The target is a bacterial DUF4442 domain-containing protein.

Target sequence: MDVMKIPFVAKVGIVRTEQGVLKLPFSASTKNHLDGIHASAQFTLAETSSGEALRLLFPELVGKVVPVLRESQIKFKKPATTAISAFPTVSEDAVSKFREQFEKKRRSSISVAVEIRDCDGAIISVGTFEWFVQAIEPGKAY

Starting antibody Fv, numbered sequentially along each chain: VH: QITLKESGPTLVKPTQTLTLTCTVSGFYSLYVRDHWIRQPPGKALEWLGVILFSGDKRYNAAFMSRLTITKDNSKNQVVLTMNNMDPVDTATYYCARGRDDRNHFQYWGQGTLVTVSS VL: DIQMTQSPSSLSASVGDRVTITCKASQDISNKLAWYQQKPGKAPKLLIYDAYKLQTGVPDRFSGSGYGTDFTFTISSLQPEDIATYFCQQTLSLPLTFGQGTKLEIK

The predicted pose of the binder on its target:
Amino acid sequence: MDVMKIPFVAKVGIVRTEQGVLKLPFSASTKNHLDGIHASAQFTLAETSSGEALRLLFPELVGKVVPVLRESQIKFKKPATTAISAFPTVSEDAVSKFREQFEKKRRSSISVAVEIRDCDGAIISVGTFEWFVQAIEPGKAY
Amino acid sequence: QITLKESGPTLVKPTQTLTLTCTVSGFYSLYVRDHWIRQPPGKALEWLGVILFSGDKRYNAAFMSRLTITKDNSKNQVVLTMNNMDPVDTATYYCARGRDDRNHFQYWGQGTLVTVSS
Amino acid sequence: DIQMTQSPSSLSASVGDRVTITCKASQDISNKLAWYQQKPGKAPKLLIYDAYKLQTGVPDRFSGSGYGTDFTFTISSLQPEDIATYFCQQTLSLPLTFGQGTKLEIK
């Protein structure tokens, strides 16, 4: 599924650059009470990027799994006064453990770290997103 | 903490093909750019090319006819192939990475000296 | 291609001296310039990016300034561990290009 077609992602105004980076332009519709980008818009950018990172890391699972966000933490470090972009990372250990568990149980969890940066590269916020990923079973409601 | 390390032959004969591998350890970083840069003895650094996580590439026009950069994301490796080596290609070869899509290099491998001689 | 010209090519100074190195771009690169330190047998180390921004972990005796085509790198008080070659690099456009370097020695 293309994350850019998710209604809430579109509503917030998140765009994908030519290099594939998810970006939130600086606009009036996402401002907070201090003329910066609202914390919830920053969270949406980071969470969306963490989900897209899983699709890019595990292309063989696309269409075969149901990913659900289980837990997240976000820390806001600096006011967001320009357009911002999301940069996800996943440790080698996390990828290895996920593949091993998914092979055995057809379900596993994985944590994705995301840095939100402004147009100058300064870190605006940082977050971690724990996804629970489960194989699709015919007829099961999720 | 990511680390970068170049590996491959240190001696190559003229006309042979050089293959160097950069192994990245620690993390998968989804939008970083991986660069190859060389430094002839006593001379300035020369940028060779860049590959993105997506596989998209850009090469220095001076080298593009004999240069190939590929990436294996499952092994976190970036490979440089350079055909038709000549003694003037003797240099220390580095892989390097910026923090994001920026063009300055926060992370460098230790470098490997490749000597091209008969 | 954007040519980067450094001066001087070599420099000898005493501990505690203020050291200045300049870099000129053949065309306007706005603030898109980085400075590196390279010790013998080692890979370059990023010191400064975007002309004036100090990389994390770099001592504040290092600084940079400039915009457009003319850039300056300064060590406010030279230390013994600062023996190295210093390079500028334009970060604006491909192909990325570097200055030829300035070799810094202690008297």

All structures and binding effects described here come from prediction, not measurement.

## Step 1

Heavy-chain tyrosine 31 is mutated to histidine and aspartate 100 to tyrosine. The starting design has no reliable placement on the target, so neither original residue has assignable contacts. The model suggests that the pair leaves affinity about where it was. The variant is equally hard to place, and the starting design remains the running best.

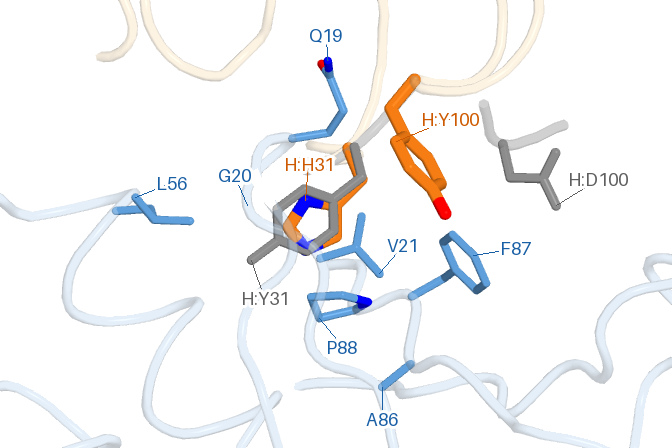
Heavy-chain tyrosine 31 to histidine and aspartate 100 to tyrosine, with old side chains in gray, new ones in orange, and target residues including Gln19, Val21 and Phe87 in blue. These views use one predicted model apiece and draw its polar contacts as dashes; only those that persist from model to model count as bonds in the text.

## Step 2

Heavy-chain leucine 30, also without assignable contacts, is mutated to phenylalanine. The result is predicted to be a far better binder than the running best. A defined complex emerges, with Phe30, in CDR-H1, resting against target Ala53, Leu56, Leu57, Pro88 and Thr89. The aromatic ring probably fills this largely hydrophobic patch between helix and strand more completely than leucine can. The mutation is carried forward.

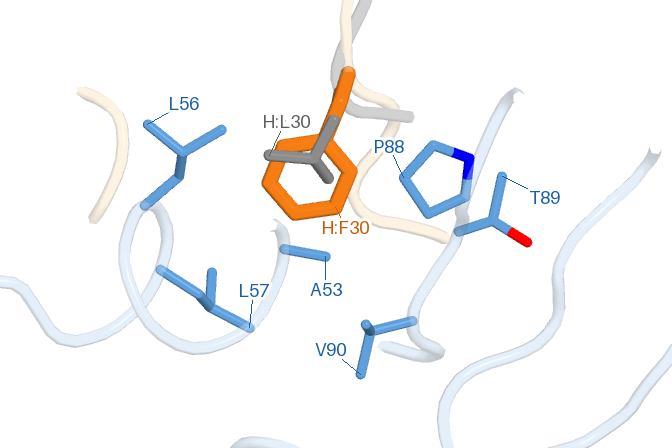
Heavy-chain leucine 30 to phenylalanine, with target Ala53, Leu56, Leu57 and Pro88.

## Step 3

Heavy-chain phenylalanine 30, seated on that patch, is mutated to valine. Judged against the running best, valine confers greatly diminished predicted binding. The antibody can no longer be placed reliably, and Phe30 stays. Since leucine and valine both fall short, the site seems to require size or ring shape as well as hydrophobicity.

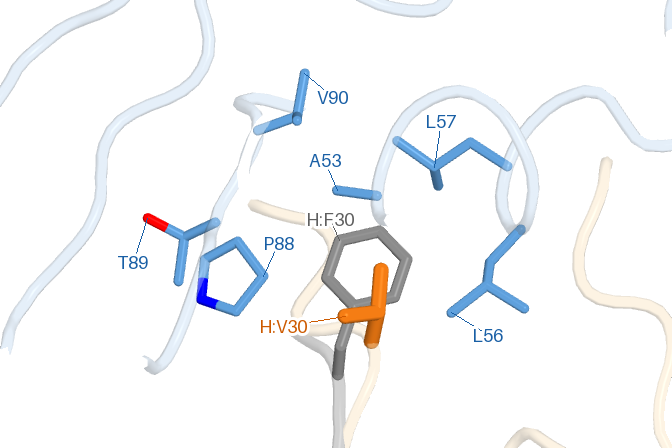
Heavy-chain phenylalanine 30 to valine, with target Ala53, Leu56, Leu57 and Pro88.

## Step 4

Heavy-chain arginine 99, in CDR-H3, is mutated to phenylalanine. The arginine lies against target Phe87, near the similarly charged target Arg117. Once the mutation is made, the modelled antibody binds more loosely, so it is discarded. Phe99 makes no persistent contact with the target. Removing the charge repulsion apparently fails to compensate, perhaps because the position suits a flexible, polar side chain.

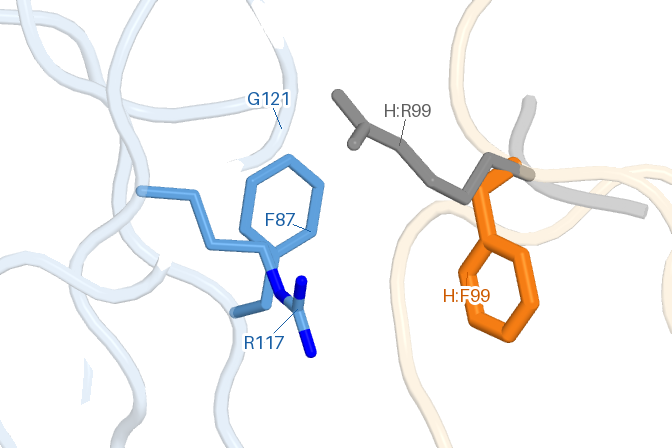
Heavy-chain arginine 99 to phenylalanine, with target Phe87 and Arg117.

## Step 5

Heavy-chain glycine 26 is mutated to arginine and tyrosine 28 to glutamate, both in CDR-H1. The Gly26 backbone hydrogen-bonds to target Glu92, while Tyr28 contacts target Leu57, Glu92 and Val95 and shares a backbone hydrogen bond with target Val90. With both mutations in place, predicted binding falls sharply, and neither is kept. No dependable binding mode remains. Replacing an aromatic ring with a negative charge beside target Glu92 is a plausible cause, although the two effects cannot be separated.

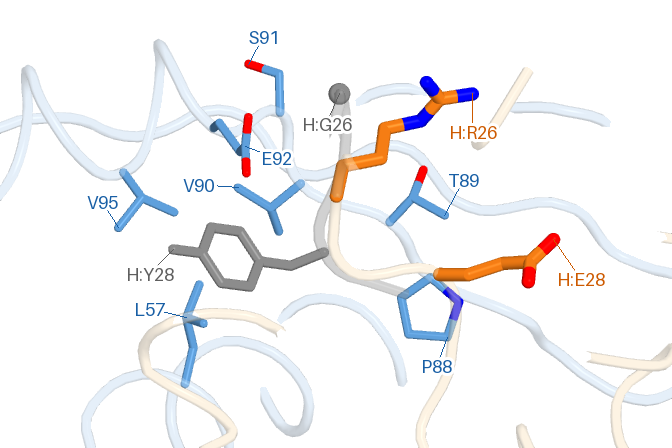
Heavy-chain glycine 26 to arginine and tyrosine 28 to glutamate, superimposed on the earlier design's pose, with target Leu57, Val90, Glu92 and Val95.

## Step 6

Heavy-chain arginine 99, beside target Phe87 and Arg117, is mutated to glutamate. The variant's computed affinity, set against the running best, comes out roughly even. Glu99 only grazes those two residues, and the salt bridge between light-chain Lys53 and target Asp120 disappears. Any benefit of reversing the charge may be offset by these losses. Arg99 is retained.

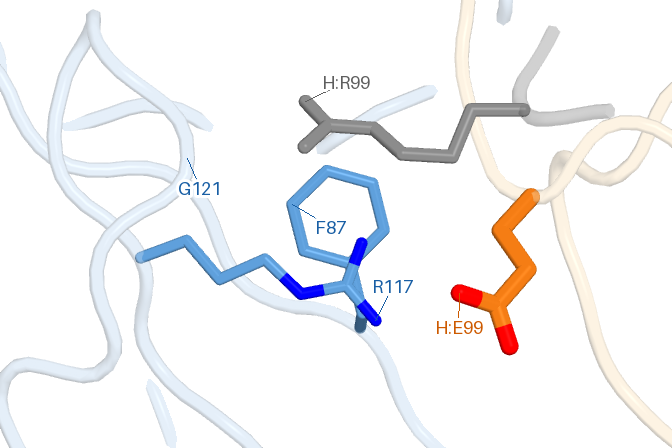
Heavy-chain arginine 99 to glutamate, with target Phe87 and Arg117.

## Step 7

Heavy-chain tyrosine 28 is mutated to leucine and tyrosine 31 to arginine. Tyr28 lies against target Leu57, Glu92 and Val95. Tyr31 contacts target Gly20, Val21, Leu56, Phe87 and Pro88, and hydrogen-bonds to the Gly20 backbone. The model suggests that the pair leaves affinity much lower than before, and it is discarded. The antibody's placement becomes uncertain. Lost aromatic packing is a likely reason, but neither mutation can be singled out.

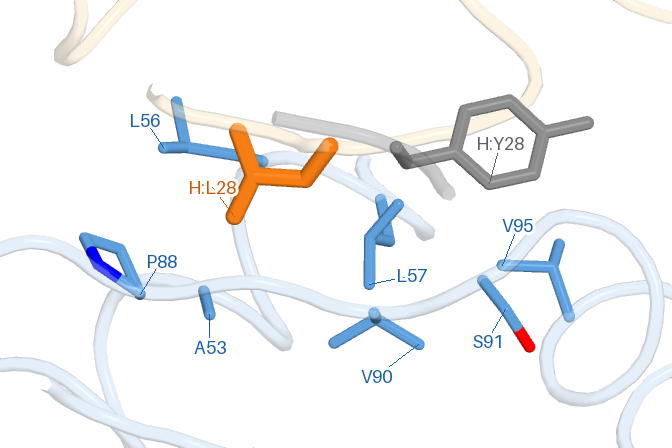
Heavy-chain tyrosine 28 to leucine, with target Leu57, Val90 and Val95.

## Step 8

Heavy-chain tyrosine 31, with the same packing and hydrogen bond to target Gly20, is mutated alone to tryptophan. The result is expected to be a far poorer binder than the running best. No well-defined complex is obtained, and Tyr31 stays. Aromatic character seems insufficient here: the indole may be too bulky, and it lacks the tyrosine hydroxyl.

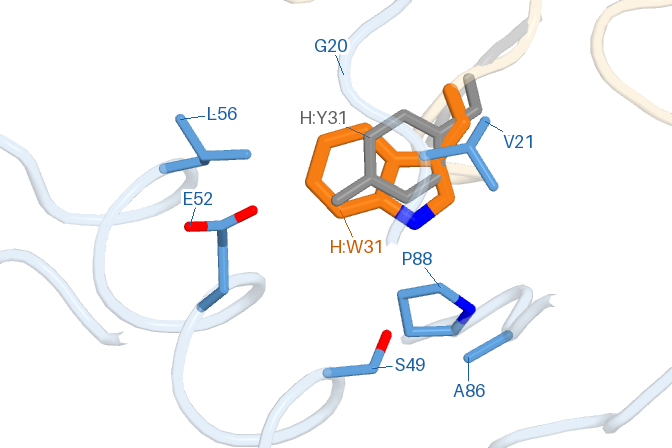
Heavy-chain tyrosine 31 to tryptophan, with target Gly20, Val21, Leu56 and Pro88.

## Step 9

Heavy-chain serine 29 is mutated to methionine and aspartate 100 to tyrosine. Ser29, in CDR-H1, brushes target Pro88 and Thr89, while Asp100, in CDR-H3, contacts target Gln19. Judged against the running best, the pair confers improved predicted binding, and both mutations are carried forward.

Met29 only skims target Thr89, whereas Tyr100 reaches target Val21 and Phe87 as well as Gln19. Heavy-chain Arg99 is no longer near target Arg117, heavy-chain Tyr31 loses target Leu56, and light-chain Lys53 loses its salt bridge. Broader hydrophobic contact may explain the gain, though neither mutation is tested alone. Tyr100 brings no evident benefit in step 1, where it accompanies His31 and lacks Phe30.

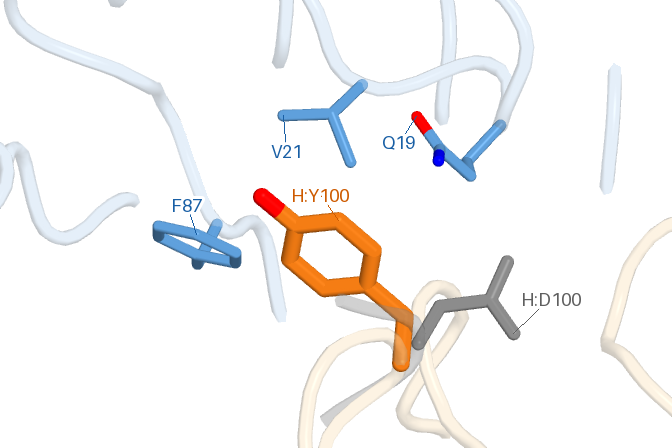
Heavy-chain aspartate 100 to tyrosine, with target Gln19, Val21 and Phe87.

## Step 10

Heavy-chain tyrosine 28 is mutated to methionine and phenylalanine 30 to asparagine. Both rings touch target Leu57, with Tyr28 extending to target Glu92 and Val95, and Phe30 to target Ala53, Leu56 and Pro88. With these mutations in place, computed binding falls steeply, and the running best is unchanged. The variant has no trustworthy placement. A small polar residue probably suits the hydrophobic patch poorly, and losing Tyr28 may add to the cost.

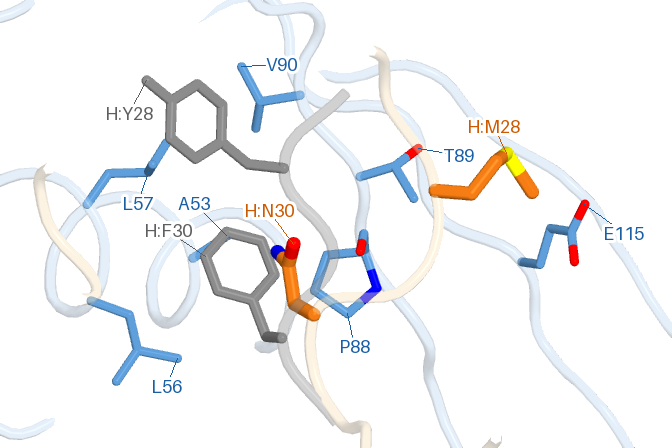
Heavy-chain tyrosine 28 to methionine and phenylalanine 30 to asparagine, superimposed on the earlier design's pose, with target Ala53, Leu56, Leu57 and Pro88.

## Step 11

Heavy-chain tyrosine 28 to methionine is now paired with phenylalanine 53 to threonine. Tyr28 has the contacts just described, and Phe53, in CDR-H2, lightly touches target Gln19. The variant's predicted affinity comes out far behind the running best, so neither mutation is kept.

Met28 preserves the backbone bond to target Val90 and the packing against Leu57 and Glu92, but misses Val95. Thr53 has no lasting target contact. Elsewhere, heavy-chain Arg99 gains contact with target Phe87, and heavy-chain Arg102 hydrogen-bonds to the target Cys119 backbone. Losing one or both rings apparently outweighs these additions.

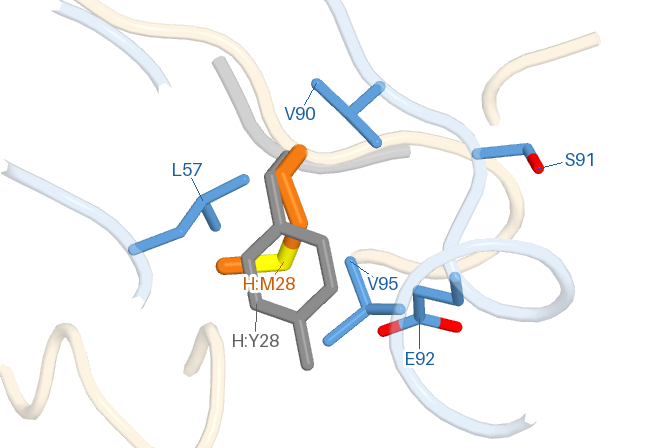
Heavy-chain tyrosine 28 to methionine, with target Leu57, Val90, Glu92 and Val95.

## Step 12

Heavy-chain glycine 26, whose backbone hydrogen-bonds to target Glu92, is mutated to aspartate. Once this mutation is made, the antibody is predicted to bind more loosely. The hydrogen bonds survive, but the new carboxylate sits near that of Glu92, suggesting electrostatic repulsion. Gly26 is retained.

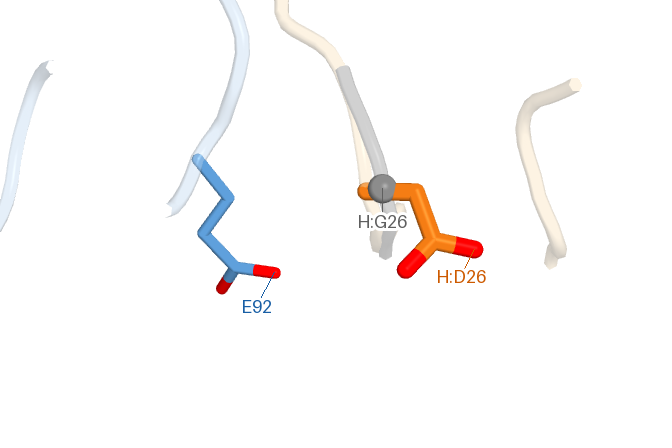
Heavy-chain glycine 26 to aspartate, with target Glu92.

## Step 13

Heavy-chain arginine 33, a CDR-H1 residue with no consistent target contact, is mutated to glutamate. With glutamate in place, predicted binding rises, and the mutation is carried forward. Glu33 likewise does not engage the target. However, heavy-chain Met29 and Phe30 now settle against target Thr89, and Phe30 gains a backbone hydrogen bond with target Pro88, while heavy-chain Tyr100 loses target Phe87. The effect is presumably indirect, perhaps through better seating of CDR-H1.

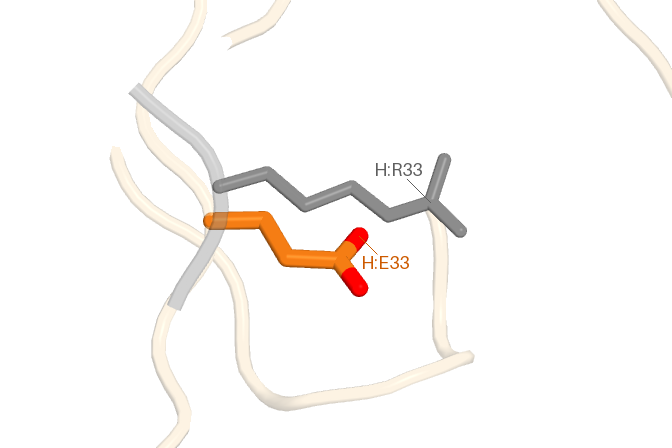
Heavy-chain arginine 33 to glutamate, with no target residue near enough to draw.

## Step 14

Heavy-chain serine 54, which hydrogen-bonds to target Gln19 from CDR-H2, is mutated to asparagine. The model suggests that this leaves affinity essentially where it was. Asn54 rests against Gln19 and hydrogen-bonds to it through the antibody backbone, apparently an even exchange. Ser54 is retained.

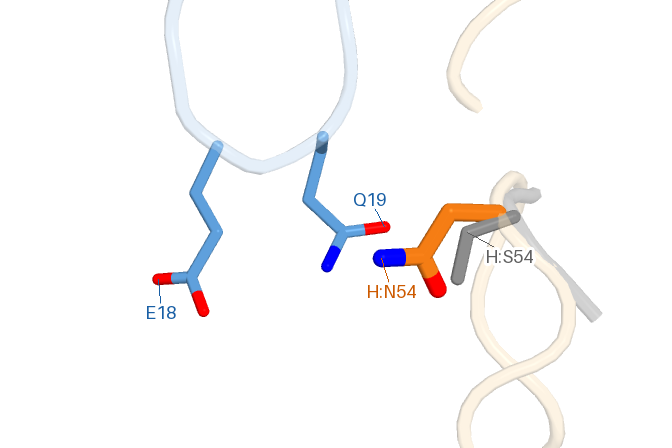
Heavy-chain serine 54 to asparagine, with target Glu18 and Gln19.

## Final design and target preferences

The best design overall is the step 13 variant, predicted to bind far better than the start and modelled with a well-defined interface. It carries heavy-chain serine 29 to methionine, leucine 30 to phenylalanine, arginine 33 to glutamate and aspartate 100 to tyrosine.

Final sequence: VH: QITLKESGPTLVKPTQTLTLTCTVSGFYMFYVEDHWIRQPPGKALEWLGVILFSGDKRYNAAFMSRLTITKDNSKNQVVLTMNNMDPVDTATYYCARGRYDRNHFQYWGQGTLVTVSS VL: DIQMTQSPSSLSASVGDRVTITCKASQDISNKLAWYQQKPGKAPKLLIYDAYKLQTGVPDRFSGSGYGTDFTFTISSLQPEDIATYFCQQTLSLPLTFGQGTKLEIK

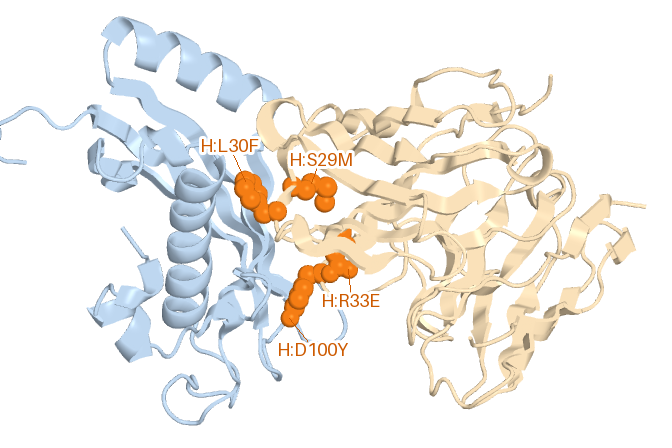
The final complex, with the target in pale blue, the antibody in pale orange, and side chains that differ from the start as orange spheres.

The predictions favor an interface led by heavy-chain CDR-H1, whose backbone hydrogen-bonds to target Pro88, Val90 and Glu92 while its aromatic side chains cover the adjoining hydrophobic surface. The clearest preferences are phenylalanine at 30, against target Ala53, Leu56 and Leu57, and tyrosine at 31, reaching target Gly20. Tyrosine at 28 also appears important, although it is only ever replaced alongside another residue. Glycine is preferred at 26, and glutamate over arginine at 33.

Around this core, heavy-chain Met29 and Tyr100 are favored as a pair, contacting target Thr89 and target Gln19 and Val21, respectively. Heavy-chain position 54 accepts serine or asparagine, and position 99 accepts arginine or glutamate. In the final model, salt bridges join heavy-chain Arg99 to target Glu115 and light-chain Lys53 to target Asp120.

In the heavy chain, the predictions argue against smaller aliphatic residues at 30, tryptophan at 31, a negative charge at 26, phenylalanine at 99, and combinations that remove the ring at 28.